Reading nanobody swaps against an Acinetobacter DUF3828 protein

The target is a DUF3828 domain-containing protein from Acinetobacter: MKKILIACSIFFYAHSTFAAVPESYVREVERISTQYSADMKFFLRSLDPKLSQFNPQQESQFCGIVKKYVDDMYKTTDENRQYLPPSAQSMTKQNVIDKVMLSPEMQLLKKYNIQCDLK

The starting binder is a 119-residue nanobody: EVQLVESGGGLVQPGGSLRLSCAASGFTASNYYDSWVRQAPGKGLEWIGRITSGGSTKYNPSLKSLVTISRDNSKNTLYLQMNSLRAEDTATYYCARSTGPSKGFLFIWGQGTTVTVSS

Co-folded model of the target and the binder:
């Protein structure tokens, strides 16, 4: 009887703490990242190197690429939230926004005074 | 299944050294960063450093003199060497992986390994 209690404790611990991530989640993150890189590469190559500001269409295209990435990445991460450490379980869409804003191409927002609505 | 598993944690005396390991399995990598992150009891997540798939490293400036990140591609394993450990280095240590434009966004996490520094 006492050995049964020990086994139950070990069984509970092993099931609740092990995090193998599904390949489908990894592939979805890679798909999202690849789409962003391709879309952003095409957009940036379309810009005049001497451009002083974006027109409304360029702002919409740039912000749209970023917003799609944020929305898709947050969605797939939220669907797989159980694989995050306890301290990161409260991850929000704002956390995804904050990280993408560190990308080098986001310096264009400062250079051209662009505001994207990413929420 | 994709998995990161940390090991090598335990009790160490102040001034001691410890090497942590992170074994990766099931991964079909393209362009990724692997990071070490820690969380002291009652504190937030603290980034230690990262290594690219090509072996390039970057460190938290406050920890740079105390840590070394390396990898062994033949074993699909990365390492964190820590030296001159102090009580404030007591934490749970995680390895985590990122990719895409938000390379600071860590979407795959290990379960963590606990390091206790106590005299």

The site is mostly helical. It includes a target stretch bearing Y25, V26, V29, E30 and S33, along with target Y69, M73, T77, V96, K99 and L102. The nanobody meets it with its third variable loop, CDR3, and parts of its framework. Numbering runs sequentially along each chain and follows no antibody scheme.

All structures and verdicts here are computed predictions, not measurements. Each design applies its swaps to the best binder so far, the incumbent, and is judged against it.

Design 1. Problem: What is your call on S102V with F105T: keep, cut or indifferent? Solution: Cut; predicted binding worsens sharply. In the incumbent's CDR3, S102 hydrogen-bonds to target Y69, and F105 rests against target M73, T77, V96 and K99. The variant has no reliable pose. Valine lacks the hydroxyl and threonine the broad ring, so either loss could be responsible.

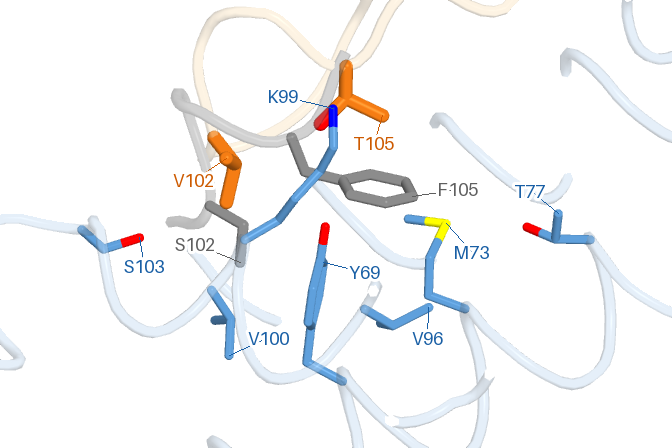
S102V and F105T are shown near target Y69, M73, T77 and K99, with old side chains gray, new ones orange and target residues blue. Here and below, any dashes link polar atoms that lie close in one sampled model; the discussion ignores those that don't recur across predictions.

Design 2. Problem: Does F27N with F107L enhance binding? Solution: No, it reduces predicted binding. Binder F27, in CDR1, only grazes target V26 and E30, while F107, in CDR3, covers target Y25, V26 and V29. The variant cannot be placed with confidence, but giving up two aromatic rings plausibly leaves this hydrophobic patch less well covered.

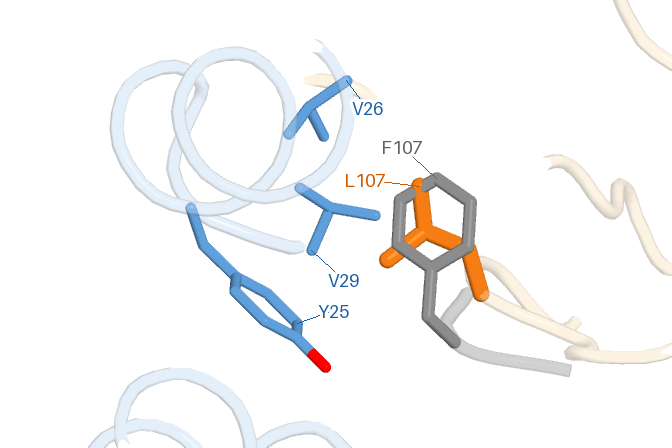
F107L is shown with target Y25, V26 and V29.

Design 3. Problem: Is the F105W, F107K variant a weaker or stronger partner? Solution: Weaker, the prediction suggests. Both binder phenylalanines lie on largely nonpolar surface, and where their replacements settle is uncertain. Tryptophan may need too much room, and lysine may pay a penalty for burying its charge.

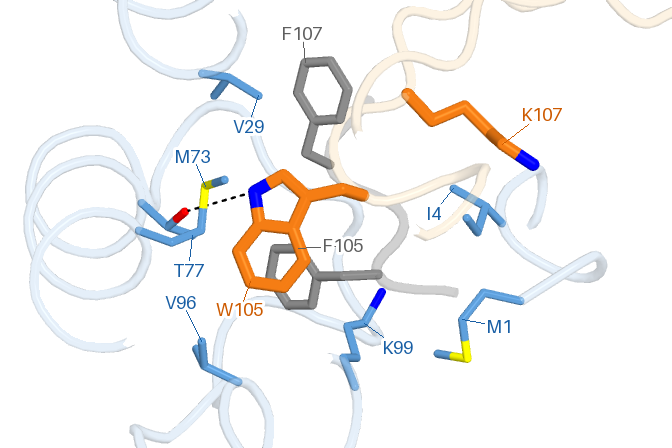
F105W and F107K appear with target V29, M73, T77, V96 and K99.

Design 4. Problem: By your best estimate, does A29S with G104F strengthen, weaken or preserve binding? Solution: It strengthens binding, by the computed estimate, and becomes the incumbent. In CDR3, G104 merely brushes target K99, whereas F104 lies against target L102. In CDR1, A29 has no lasting contact and S29 just reaches target E30. The new hydrophobic pairing seems the likelier source of the gain, though neither swap is tested alone.

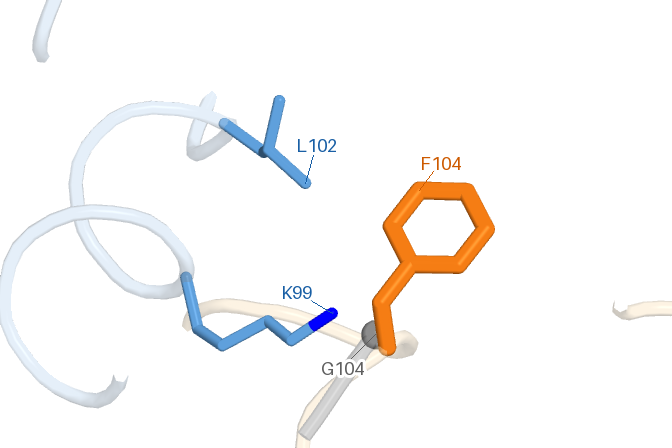
G104F is shown beside target K99 and L102.

Design 5. Problem: Keep, cut or indifferent for F105W with F107W? Solution: Cut; modelled binding worsens. Binder F105 touches target M73, T77 and K99, but W105 retains only K99. Binder W107 takes over target M73 and T77, giving up the packing F107 has with target Y25, V26 and V29. The larger rings apparently cannot fit where the smaller ones sit.

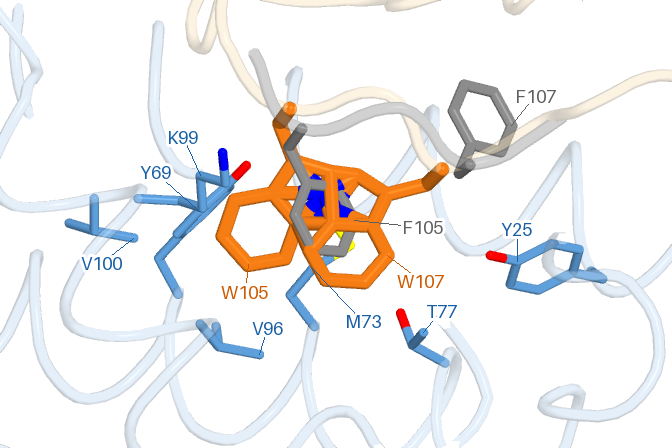
F105W and F107W appear among target Y25, M73, T77, V96 and K99.

Design 6. Problem: Does L106Y with F107L enhance binding? Solution: No, predicted binding falls steeply. In CDR3, L106 only skims target L84, while F107 spans target Y25, V26 and V29. No dependable pose emerges. A second setback involving F107L casts suspicion on that swap, although the added tyrosine could also contribute.

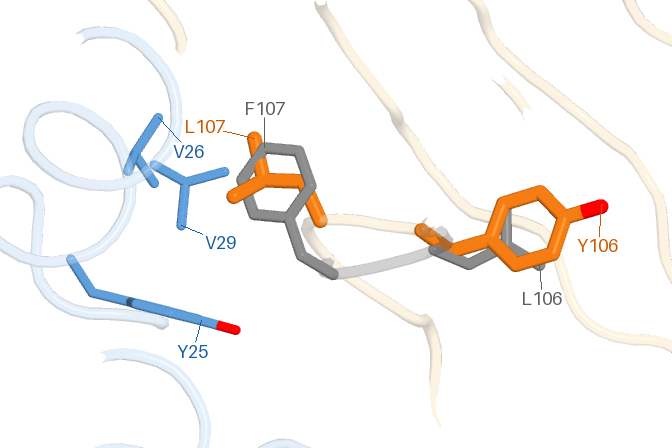
F107L and L106Y are shown with target Y25, V26 and V29.

Design 7. Problem: Is the D34E, T99P variant a weaker or stronger partner? Solution: Much weaker, as modelled. Binder position 34, in CDR1, has no stable target contact with either acid. In CDR3, T99 lightly touches target V29 and S33, and P99 only grazes target E30. Elsewhere, binder P101 loses its backbone hydrogen bond to target S103, and binder F105 leaves target T77. Proline restricts the backbone and may distort the loop.

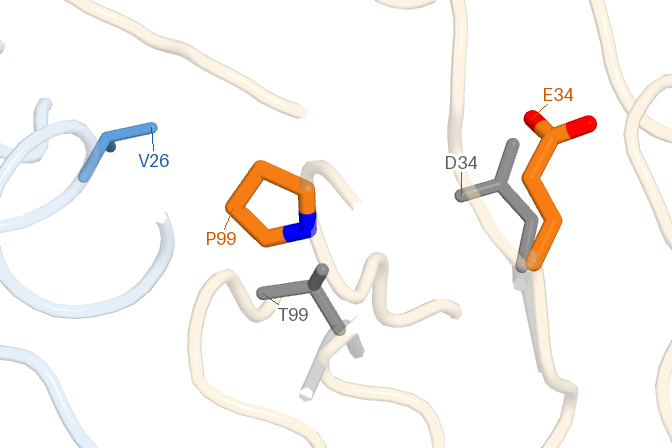
T99P and D34E appear with target V26, the old binder overlaid on the new pose.

Design 8. Problem: Would you estimate that P101L with F107I strengthens, weakens or preserves binding? Solution: It roughly preserves predicted binding, and the incumbent stays. In CDR3, P101 contacts target Y36, Y69 and S103, whereas L101 meets target S33 and T34. Binder I107 keeps the packing of F107 on target Y25, V26 and V29, suggesting that a suitably shaped aliphatic side chain can serve there, at least in this pairing.

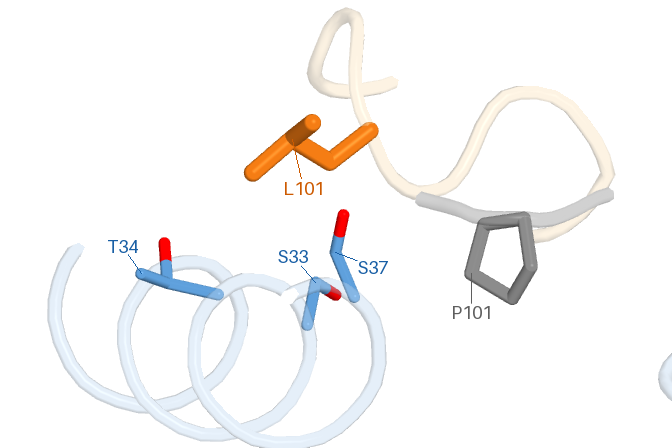
P101L appears with target S33, T34 and S37, the old binder overlaid on the new pose.

Design 9. Problem: What is your call on Y32F with P101D: keep, cut or indifferent? Solution: Cut; computed binding worsens. Binder position 32, in CDR1, makes no steady contact before or after. Binder D101 trades proline's contacts with target Y36, Y69 and S103 for target S33, T34 and S37. Leucine makes a similar move in design 8 without a net cost, so the charge may matter, or Y32F may act indirectly.

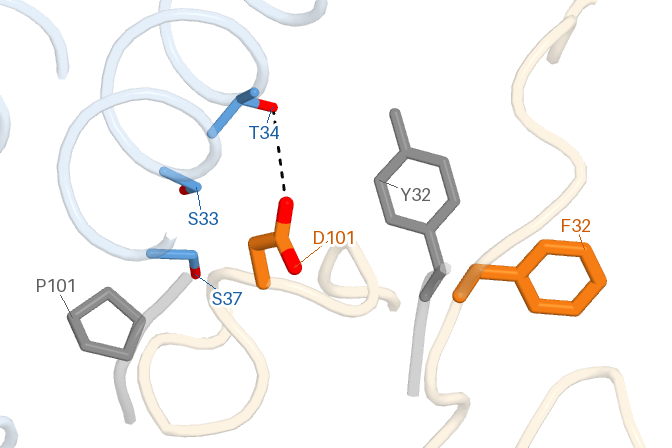
P101D and Y32F appear with target S33, T34 and S37, the old binder overlaid on the new pose.

Design 10. Problem: Does T52S with L106F enhance binding? Solution: Yes, it enhances predicted binding, and both swaps join the incumbent. Binder position 52, in CDR2, has no steady contact either way, and F106, like L106, only skims target L84. Elsewhere, binder S29 gains a hydrogen bond to target E30 and binder F105 regains target V96, while binder P101 loses its bond to target S103. The swapped residues' own contacts do not explain the gain.

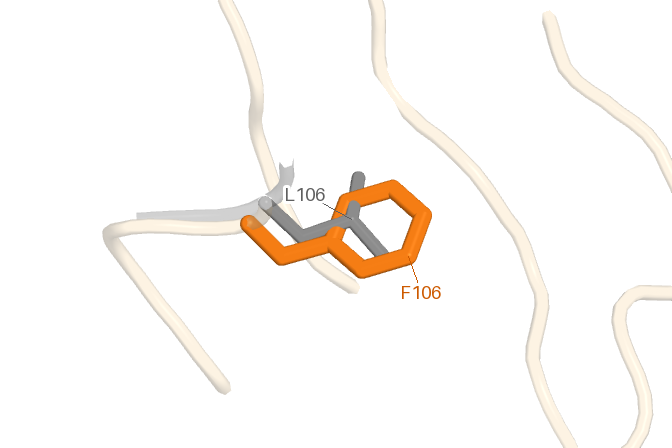
L106F is shown with no target residue close enough to draw.

Design 11. Problem: Is the F105Y, F107M variant a weaker or stronger partner? Solution: Far weaker, by prediction. The pose shifts, and binder Y105 hydrogen-bonds to target T77 where F105 packs against it. Binder M107 lies on target V29 and M73, losing the packing on target Y25 and V26 despite a backbone hydrogen bond to Y25. New hydrogen bonds apparently do not make up for a disturbed hydrophobic fit.

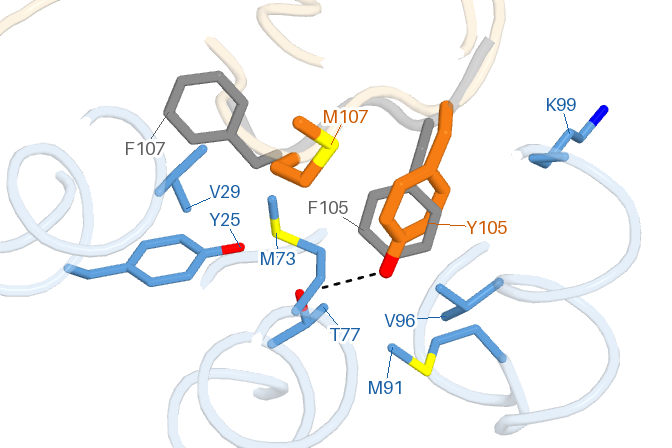
F105Y and F107M are shown among target Y25, V29, M73, T77 and K99.

Design 12. Problem: By your estimate, does S29N with G100L strengthen, weaken or preserve binding? Solution: It greatly weakens binding, by the computed estimate. Binder S29 hydrogen-bonds to target E30, and G100, in CDR3, just touches target S33. The variant's placement is too uncertain to read. Glycine permits tight turns and close approaches, which leucine may obstruct, and asparagine may not reproduce serine's bond.

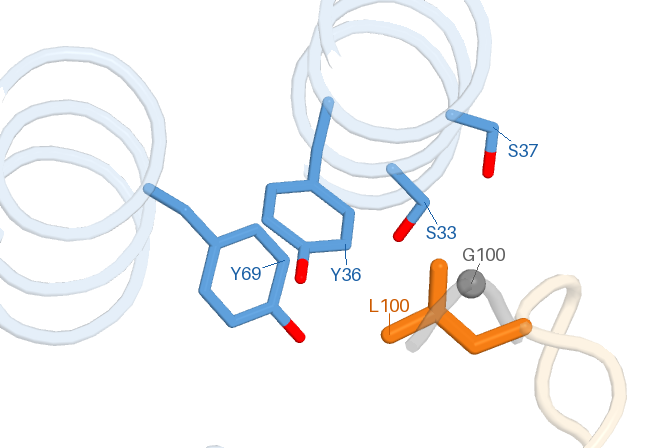
G100L is shown with target S33, Y36, S37 and Y69.

Design 13. Problem: Keep, cut or indifferent for F27Y with T99L? Solution: Keep; predicted binding improves, making this the incumbent. Binder Y27 retains the contacts of F27 with target E23, V26 and E30, adds target R27, and hydrogen-bonds to E30, which binder S29 no longer does. Binder L99 replaces threonine's glancing contacts with packing against target V29 and E30, and binder P101 recovers its bond to target S103. Both swaps plausibly help, one offering a hydroxyl to an acid and the other more nonpolar surface.

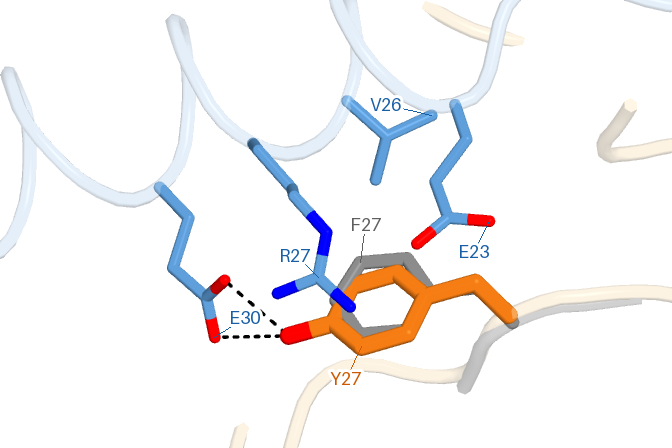
F27Y is shown beside target E23, V26, R27 and E30.

Design 14. Problem: Does S102D with F107V enhance binding? Solution: No, it sharply reduces modelled binding. Binder D102 lies against target K99 and lacks serine's hydrogen bond to target Y69. Binder V107 still reaches target Y25 and V29 but misses V26. Valine may be too small for the patch, and placing an acid near lysine does not rescue the pair.

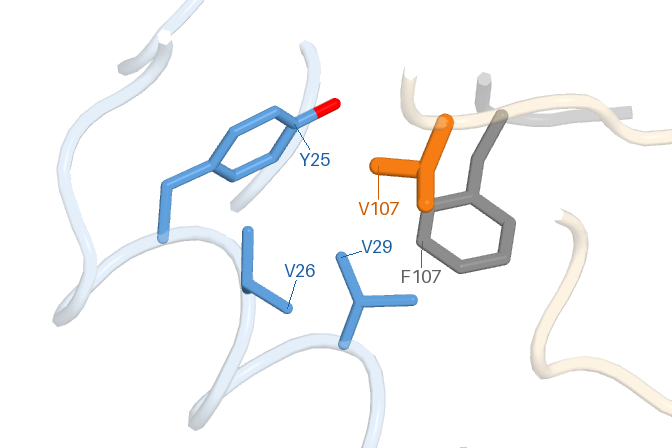
F107V appears with target Y25, V26 and V29.

Design 15. Problem: Is the Y27S, G100H variant a weaker or stronger partner? Solution: Much weaker, the prediction suggests. Of tyrosine's broad contacts, binder S27 keeps only a faint touch on target E23. Binder H100 lacks glycine's backbone hydrogen bond to target S33, and neighbouring P101 comes away from target S33, Y36 and Y69. Lost bulk in one loop and added bulk in the other may both hurt.

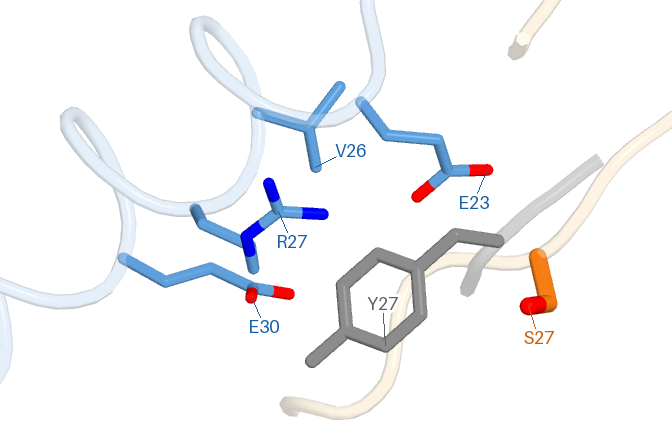
Y27S is shown with target E23, V26, R27 and E30.

Design 16. Problem: Would you estimate that S29K with F107M strengthens, weakens or preserves binding? Solution: It severely weakens predicted binding. Binder S29 lightly touches target V26 and E30, so lysine might seem well placed for a salt bridge, but no trustworthy pose supports one. As in design 11, flexible methionine may cover target Y25, V26 and V29 less well than binder F107 does.

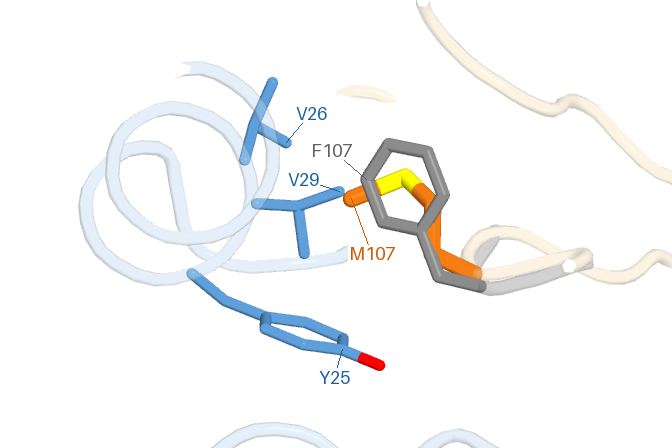
F107M appears beside target Y25, V26 and V29.

Design 17. Problem: What is your call on Y27F with L99G: keep, cut or indifferent? Solution: Cut; computed binding worsens greatly. Binder F27 cannot hydrogen-bond to target E30 and here loses steady contact altogether. Binder G99 gives up leucine's packing on target V29 and E30, and binder S102 loses its bond to target Y69. Because F27 does contact the target in design 10, glycine may be loosening the wider interface.

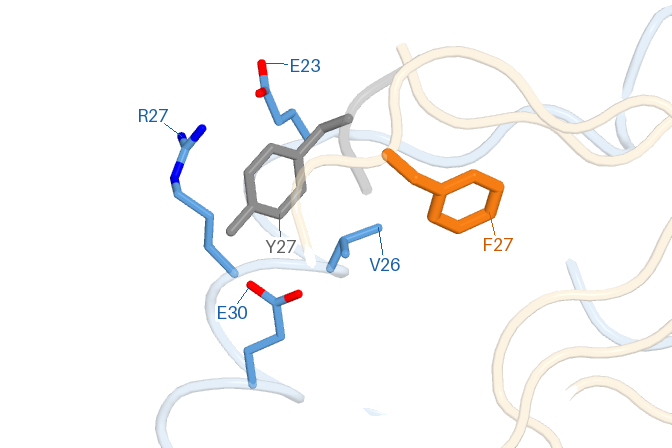
Y27F is shown with target E23, V26, R27 and E30.

The best binder overall is design 13, which carries F27Y, A29S, T52S, T99L, G104F and L106F. It has a confidently modelled interface and is predicted to bind far better than the start: EVQLVESGGGLVQPGGSLRLSCAASGYTSSNYYDSWVRQAPGKGLEWIGRISSGGSTKYNPSLKSLVTISRDNSKNTLYLQMNSLRAEDTATYYCARSLGPSKFFFFIWGQGTTVTVSS

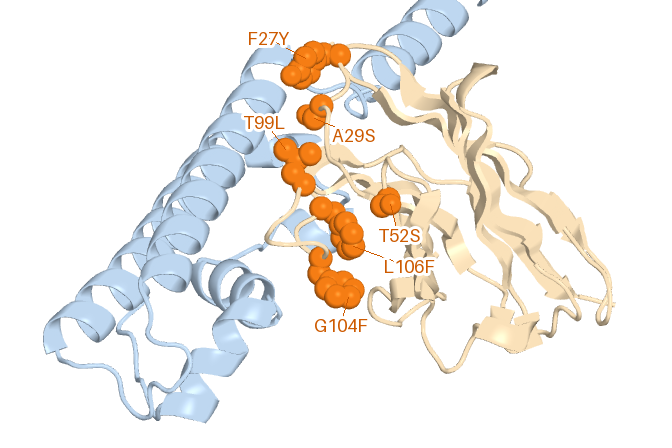
The whole final complex shows the target in pale blue and the binder in pale orange, with side chains that differ from the start as orange spheres.

What does this target want? Since the swaps come in pairs, preferences at single positions are inferences. The predictions favor a hydrophobic CDR3, with F105 on target M73, T77, V96 and K99, F107 on target Y25, V26 and V29, F104 on target L102, and L99 on target V29 and E30. Within that loop they favor compact G100, P101 and S102, which hydrogen-bond to target S33, S103 and Y69 respectively. In CDR1 they favor Y27, whose ring packs along the helix and whose hydroxyl suits target E30. The framework also takes part, though it is never varied: binder V2 and Q39 hydrogen-bond to target V21 and S87, and binder W109 rests on target L84 and P85.

The predictions disfavor designs that replace binder F105 or F107, even with other aromatics; only F107I, alongside P101L, holds level. They also argue against small polar residues at binder position 27, proline or glycine at 99, bulk at 100, aspartate at 101, and losing the hydroxyl at 102.